Student: The target is Arabidopsis thaliana Protection of telomeres protein 1c (POT1C): MAKKRDSPKLIKIKDAIKLINQEVSLIGIVLEQREPKQCRNNDWICTLRIIDDTYPSPGLTVNVYSRTLEQLPQIKNHDDMILFTRIKMQTFDSGKRVNAACSRWVSSFALFEGEDLILHADEDTSAVFVWDGTDAPPASILAK

The starting antibody Fv, with heavy (HC) and light (LC) chains each numbered sequentially, is: VH: QLQLQESGPGLVKPSETLSLTCTVSGGSISSSSYYWGWIRQPPGKGLEWIGEIYYSGYTYYNPSLKSRVTISVDTSKNQFSLKLSSVTAADTAVYYCARETYYDFWSGDYYFDYWGQGTLVTVSS VL: SYVLTQPPSVSVAPGQTARITCGGNNIGSKSVHWYQQPPGQAPVVVVYYDEDRPSGIPERFSGSNSGNTATLTISRVEAGDEAVYYCQVWDSSSDHYVFGGGTKLTVL

Backbone model:
């Protein structure tokens, strides 16, 4: 399946929210998931709220993108944990709020079902599109 | 504080071109985060999106108006403009300019967070 | 082009809850934005991305979206809430914004 990759350092959500426009890796418990939506560019998004021991409230919003609906994380239980690799910290709501983006180009996730379950890794490498752009490309970027 | 101000003639003759300018103050039009849009509202009727422009010049237009609409941007003046050609009485409306911000950067899911006051343009002989 | 359907009017007594609907085929898969337009004024966004509020909008404004219906809910309605309310989505089949026809909220 995959060549071994350099493991980015895991950081706590408390520290991640200070690292705007930087890629971070972190693990959290999925507190809630909003219904998947189809984007203007026909990709799919689901919005998660995750917590850890350093940031139990209000939690960190993570927007997860995929080419198809089936490639989104399939959260089944409220105890599920998710590992994000190379997600981008960003601001929204006129800079008043922070969230993260799990892109389908550079980011990945691995979903863990409960504490006692066998770990499931879901690497999304099926949509490897070379993207060499800026941190804040326009909405029409995928149309190119 | 960001402000948007529409300007232009309030009266336009049929078959001529409606031309409006939106002046942006308290913020920069040359931002990768925003689109700049025009929305109109005929008297007593609902809102109709006309189109929008990114500061680089990329545009989206309402298909029903596309053949008559040009939106342009002048970053040196911090302004963007609307031209609507071959107007008729049906083009009488309040015209709003507005800033469009993203909720979700990658999806292009945007909404209008700041609106100008609007300017009434009447098409009449 | 994609069609959004709103009731033309809704009337509620002060202190009660108003629910304004926005109907569309599979609207639950779209992001819905809601704008308030008081008489003689420009629109103001009150809810974006189905359920989120900009800073400065009271928590008594809320939204939901599933299936074929999005709903703007205004609890503890005040006289100052009298306005026309518009829903909005992006129509990806022809790359343009669509507004609903507007719902006039009257507070008795």

Tutor: All structures and outcomes here are computed predictions, untested by experiment.

Student: What does HC Tyr60→Trp do?

Tutor: Predicted affinity hardly changes. The starting antibody has no reliable placement on the target, and the new tryptophan in CDR-H2 finds no steady partner. The start remains our template.

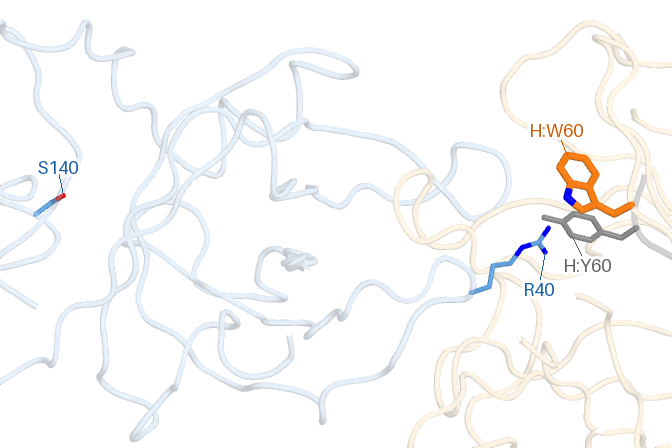
HC Tyr60→Trp with target Arg40 and Ser140, showing the old side chain in gray, the new in orange and target residues in blue. The close-ups each come from a single predicted structure, whose polar contacts are dashed; the discussion ignores those that don't recur across predictions.

Student: And HC Tyr111→Ile + LC Ser92→Asp?

Tutor: The calculation rates it just as poorly. These CDR-H3 and CDR-L3 substitutions leave the binding mode unresolved, so neither is kept.

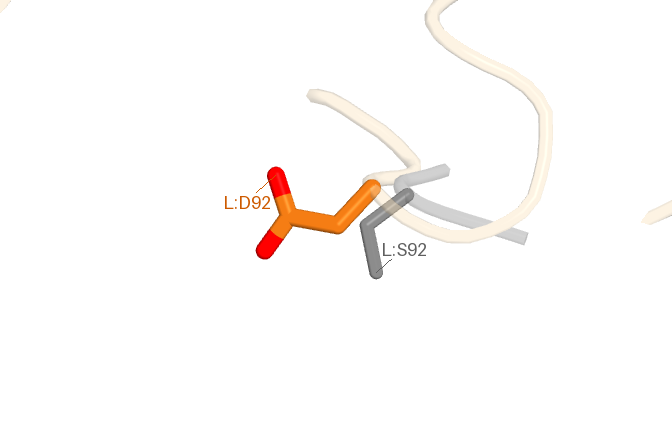
LC Ser92→Asp, with the old binder overlaid on the new pose and no target residue close enough to draw.

Student: What about HC Tyr58→Ser + HC Tyr103→Trp?

Tutor: Predicted affinity increases greatly, making this the template. A defined interface appears, with HC Trp103 in CDR-H3 resting against target Phe92 and its backbone hydrogen-bonding to target Asn99. Aromatic packing may anchor the loop. HC Ser58 has no stable contact, but its contribution cannot be separated.

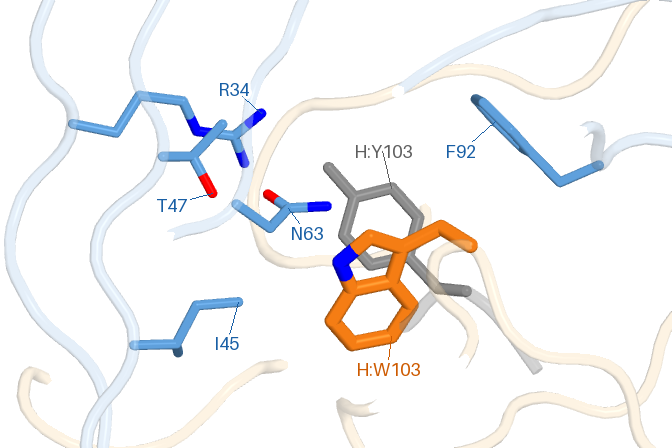
HC Tyr103→Trp with target Arg34, Ile45, Thr47, Asn63 and Phe92.

Student: How does HC Tyr110→Asp + LC Gly28→Arg + LC Glu51→Asp fare?

Tutor: It is strongly disfavored by the calculation and dropped. In the template, HC Tyr110 grazes target Arg40, the LC Gly28 backbone hydrogen-bonds to target Lys37, and LC Glu51 forms a salt bridge with target Arg34. Arginine might repel that lysine, and the shorter LC Asp51 might miss its partner, but the variant's pose is too uncertain to tell.

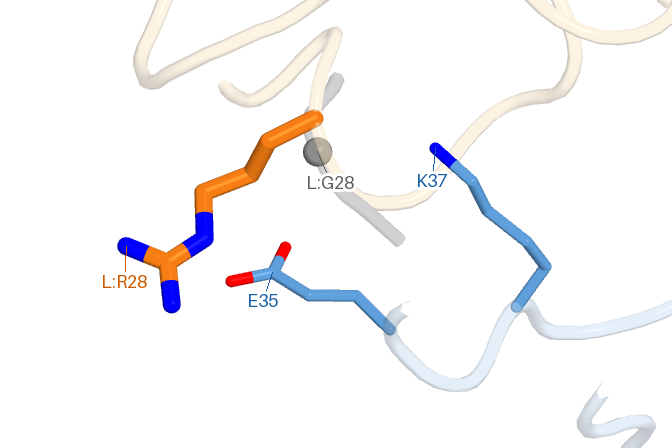
LC Gly28→Arg with target Glu35 and Lys37.

Student: And HC Phe105→Arg + HC Ser107→Ile + LC Gly28→Asp + LC Arg53→Asp + LC Trp90→Gln?

Tutor: Predicted affinity decreases sharply, so the template stands. The first four original residues hydrogen-bond through their backbones to target Gln90, Tyr65, Lys37 and Arg97, respectively, while LC Trp90 lies against target Arg40 and bonds to its backbone. No dependable pose survives. Altered loop shapes or the lost aromatic ring could be responsible.

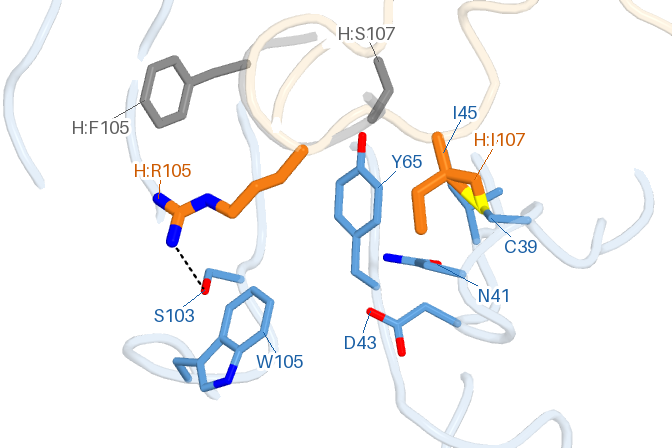
HC Ser107→Ile + HC Phe105→Arg with target residues including Cys39, Asp43, Tyr65 and Trp105.

Student: What happens with HC Tyr55→Thr + HC Tyr102→Thr + HC Trp103→Phe + HC Phe105→Glu + LC Ser29→Tyr?

Tutor: The calculation strongly favors it, and it becomes the template. HC Phe103 retains the contacts with target Phe92 and Asn99 and adds packing against Ile45 and Asn63. LC Tyr29 keeps serine's backbone bond to target Gln38 while reaching target Trp44.

HC position 55 still lacks a partner, and HC position 102 still skims target Phe92. Hydrogen bonds from HC position 105 to target Gln90 and from HC Asp104 to target Asn63 disappear, as does HC Trp106's contact with target Ser103. Better aromatic fit plausibly outweighs these losses, though no substitution is isolated.

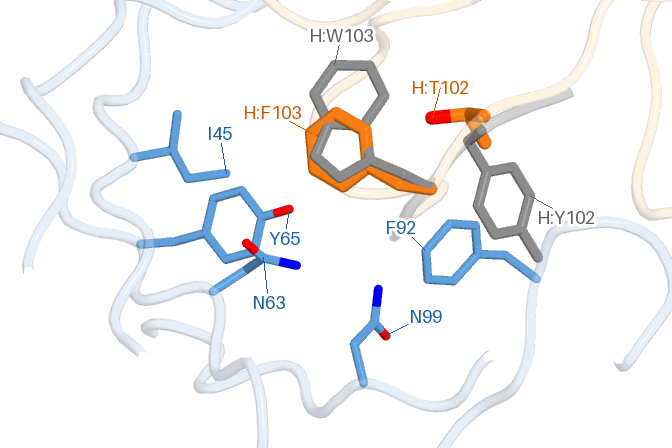
HC Trp103→Phe + HC Tyr102→Thr with target Ile45, Asn63, Tyr65, Phe92 and Asn99.

Student: What of HC Tyr60→Trp + LC Tyr29→Trp + LC Trp90→Glu?

Tutor: A large decrease in predicted affinity rules it out. In the template, HC Tyr60 brushes target Arg40, LC Tyr29 meets target Gln38 and Trp44, and LC Trp90 presses against target Arg40. The variant cannot be placed reliably. Tryptophan may be too bulky at LC position 29, or glutamate may poorly replace an aromatic face, even beside a positive charge.

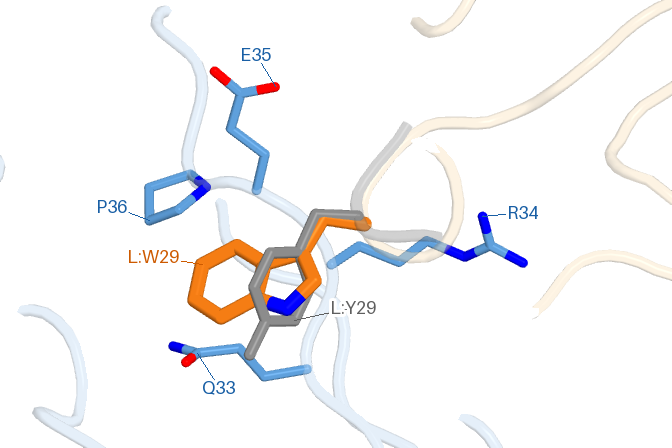
LC Tyr29→Trp, with the old binder overlaid on the new pose, and target Gln33, Arg34, Glu35 and Pro36.

Student: And HC Asp109→Tyr + HC Tyr111→Trp?

Tutor: Predicted affinity stays about level, and the template is unchanged. Unlike aspartate, HC Tyr109 packs against target Gln38 and Cys39 and bonds to the Gln38 backbone, while HC position 111 remains unengaged. Salt bridges to target Arg40 and Lys88 and a hydrogen bond to Asn63 appear elsewhere. However, HC Ser107 and Gly108 lose their backbone bonds to target Arg40, and the serine stops packing against target Tyr65. These changes may cancel.

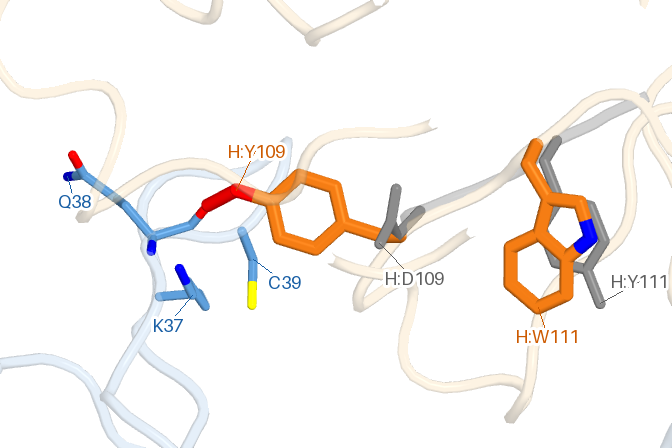
HC Asp109→Tyr + HC Tyr111→Trp with target Lys37, Gln38 and Cys39.

Student: What about HC Gly27→Asp + HC Asp109→Tyr + HC Tyr111→Trp?

Tutor: Predicted affinity increases, giving a new template. HC Tyr109 again bonds to the target Gln38 backbone, and now lies against target Lys37 and Ile45 as well as Gln38 and Cys39, without the previous losses. Only HC Asp27 distinguishes this variant from the preceding one, yet, like HC Trp111, it has no steady contact. Any effect is presumably indirect.

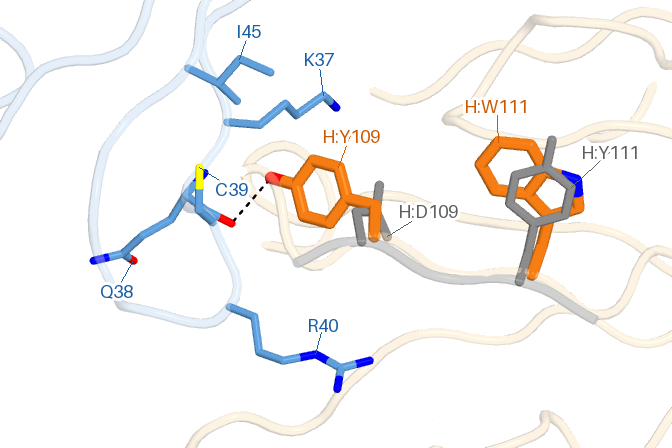
HC Asp109→Tyr + HC Tyr111→Trp with target Lys37, Gln38, Cys39, Arg40 and Ile45.

Student: How about HC Thr55→His + HC Ser107→Ala + HC Tyr109→Asp?

Tutor: The calculation is roughly indifferent, so the template stays. HC Ala107 preserves the backbone bond to target Arg40 and packing against Tyr65, loses the Tyr65 hydrogen bond and gains contact with target Cys39. HC His55 is unengaged, and HC Asp109 gives up tyrosine's contacts, which may be dispensable or compensated.

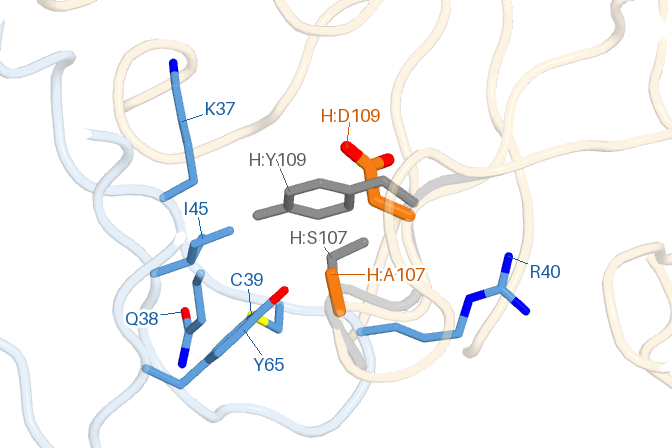
HC Ser107→Ala + HC Tyr109→Asp with target Lys37, Gln38, Cys39, Arg40, Ile45 and Tyr65.

Student: And HC Thr55→His + HC Trp106→Tyr + HC Tyr109→Asp?

Tutor: Predicted affinity is similar, and nothing carries forward. Like tryptophan, HC Tyr106 sits against target Tyr65 and Trp105 and hydrogen-bonds to Asp43, and it also bonds to target Asn41. LC Tyr29 picks up target Leu69. These gains might offset the lost HC Tyr109 contacts, since neither HC Asp109 nor His55 finds a partner.

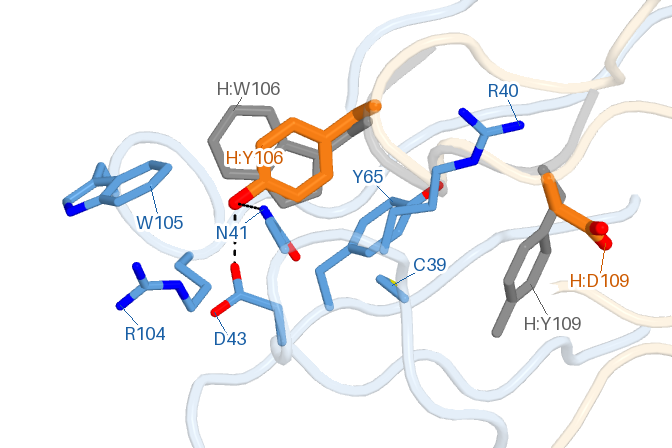
HC Trp106→Tyr + HC Tyr109→Asp with target residues including Asn41, Asp43, Tyr65 and Trp105.

Student: What does LC Gly28→Trp do alone?

Tutor: Predicted affinity decreases, so glycine stays. The backbone bond to target Lys37 persists, and the HC even gains polar contacts with target Arg40, Asn63 and Gln90. The contacts therefore don't explain the decline. Perhaps CDR-L1 needs glycine's conformational freedom.

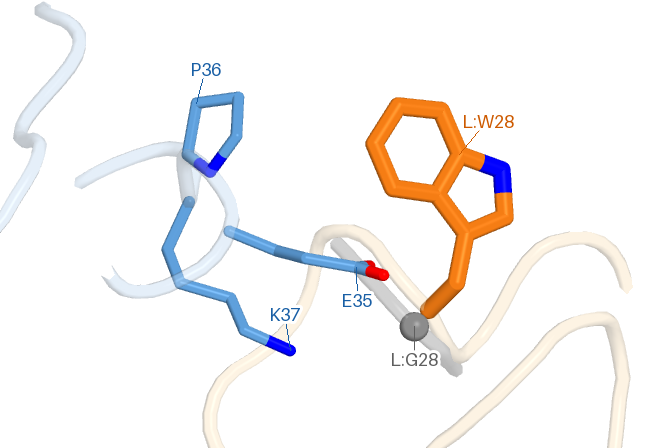
LC Gly28→Trp with target Glu35, Pro36 and Lys37.

Student: And HC Asp27→Gly + LC Tyr97→Trp?

Tutor: It is neither favored nor disfavored by the calculation, and the template holds. LC Tyr97's hydrogen bond to target Arg40 gives way to a glancing contact. HC position 27 remains unengaged, and its aspartate appears unnecessary in this combination.

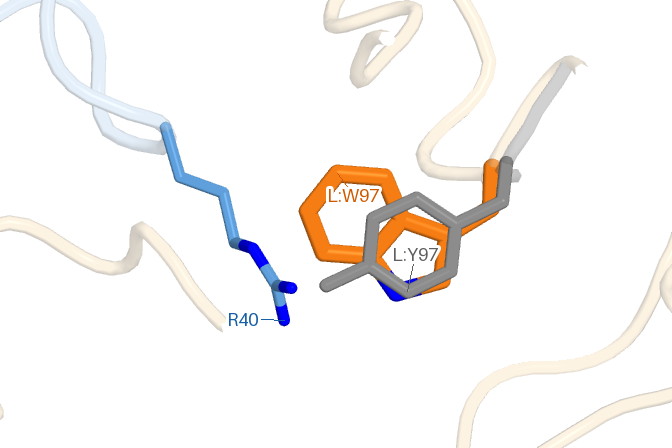
LC Tyr97→Trp with target Arg40.

Student: What about HC Thr55→His + HC Trp106→Phe + HC Tyr109→Asp?

Tutor: Predicted affinity barely moves, leaving the template in place. HC Phe106, lacking a side-chain donor, loses the bond to target Asp43. It keeps target Tyr65 but trades Trp105 for Ala101 and Ser103. HC Asp109 only brushes target Arg40, and HC His55 stays unengaged. HC Asp104 switches its hydrogen bond from target Gln90 to Asn63, and HC Glu105 pairs with target Lys88, possibly compensating.

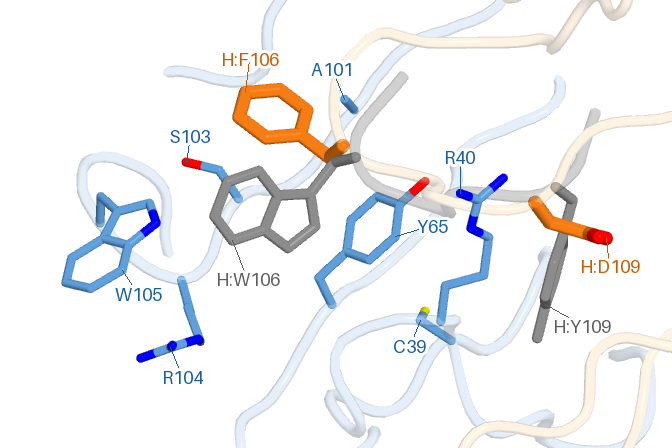
HC Trp106→Phe + HC Tyr109→Asp with target residues including Arg40, Tyr65, Ala101 and Ser103.

Student: Which design comes out best?

Tutor: The template established by HC Gly27→Asp + HC Asp109→Tyr + HC Tyr111→Trp, which also inherits HC Thr55, Ser58, Thr102, Phe103 and Glu105, and LC Tyr29. Its interface is confidently modelled, with predicted affinity far above the start: VH: QLQLQESGPGLVKPSETLSLTCTVSGDSISSSSYYWGWIRQPPGKGLEWIGEIYTSGSTYYNPSLKSRVTISVDTSKNQFSLKLSSVTAADTAVYYCARETTFDEWSGYYWFDYWGQGTLVTVSS VL: SYVLTQPPSVSVAPGQTARITCGGNNIGYKSVHWYQQPPGQAPVVVVYYDEDRPSGIPERFSGSNSGNTATLTISRVEAGDEAVYYCQVWDSSSDHYVFGGGTKLTVL

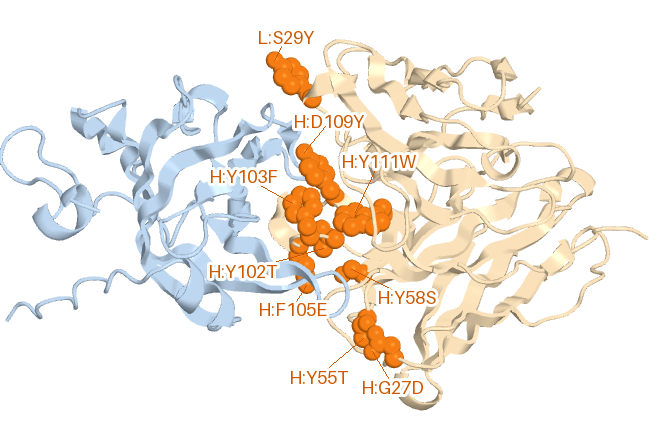
The final complex, with the target pale blue, the binder pale orange and side chains differing from the start as orange spheres.

Student: So what does this target want from a binder?

Tutor: The predictions favor an aromatic CDR-H3, with HC Phe103 against target Ile45, Asn63 and Phe92, and tryptophan, tyrosine or phenylalanine at HC position 106 against target Tyr65. Small serine or alanine at HC position 107 preserves backbone bonding to target Arg40, while HC Tyr109 adds packing but appears replaceable.

The favored interface also meets target cations with acidic residues: LC Glu51 and Asp52 at Arg34, LC Asp50 at Lys37, and HC Glu52 at Arg40. LC Tyr29 and Trp90 supply aromatic faces for target Trp44 and Arg40, respectively.

The predictions argue against bulk at LC Gly28. Replacing LC Tyr29, Glu51 or Trp90 also looks risky, although that evidence comes only from combined substitutions.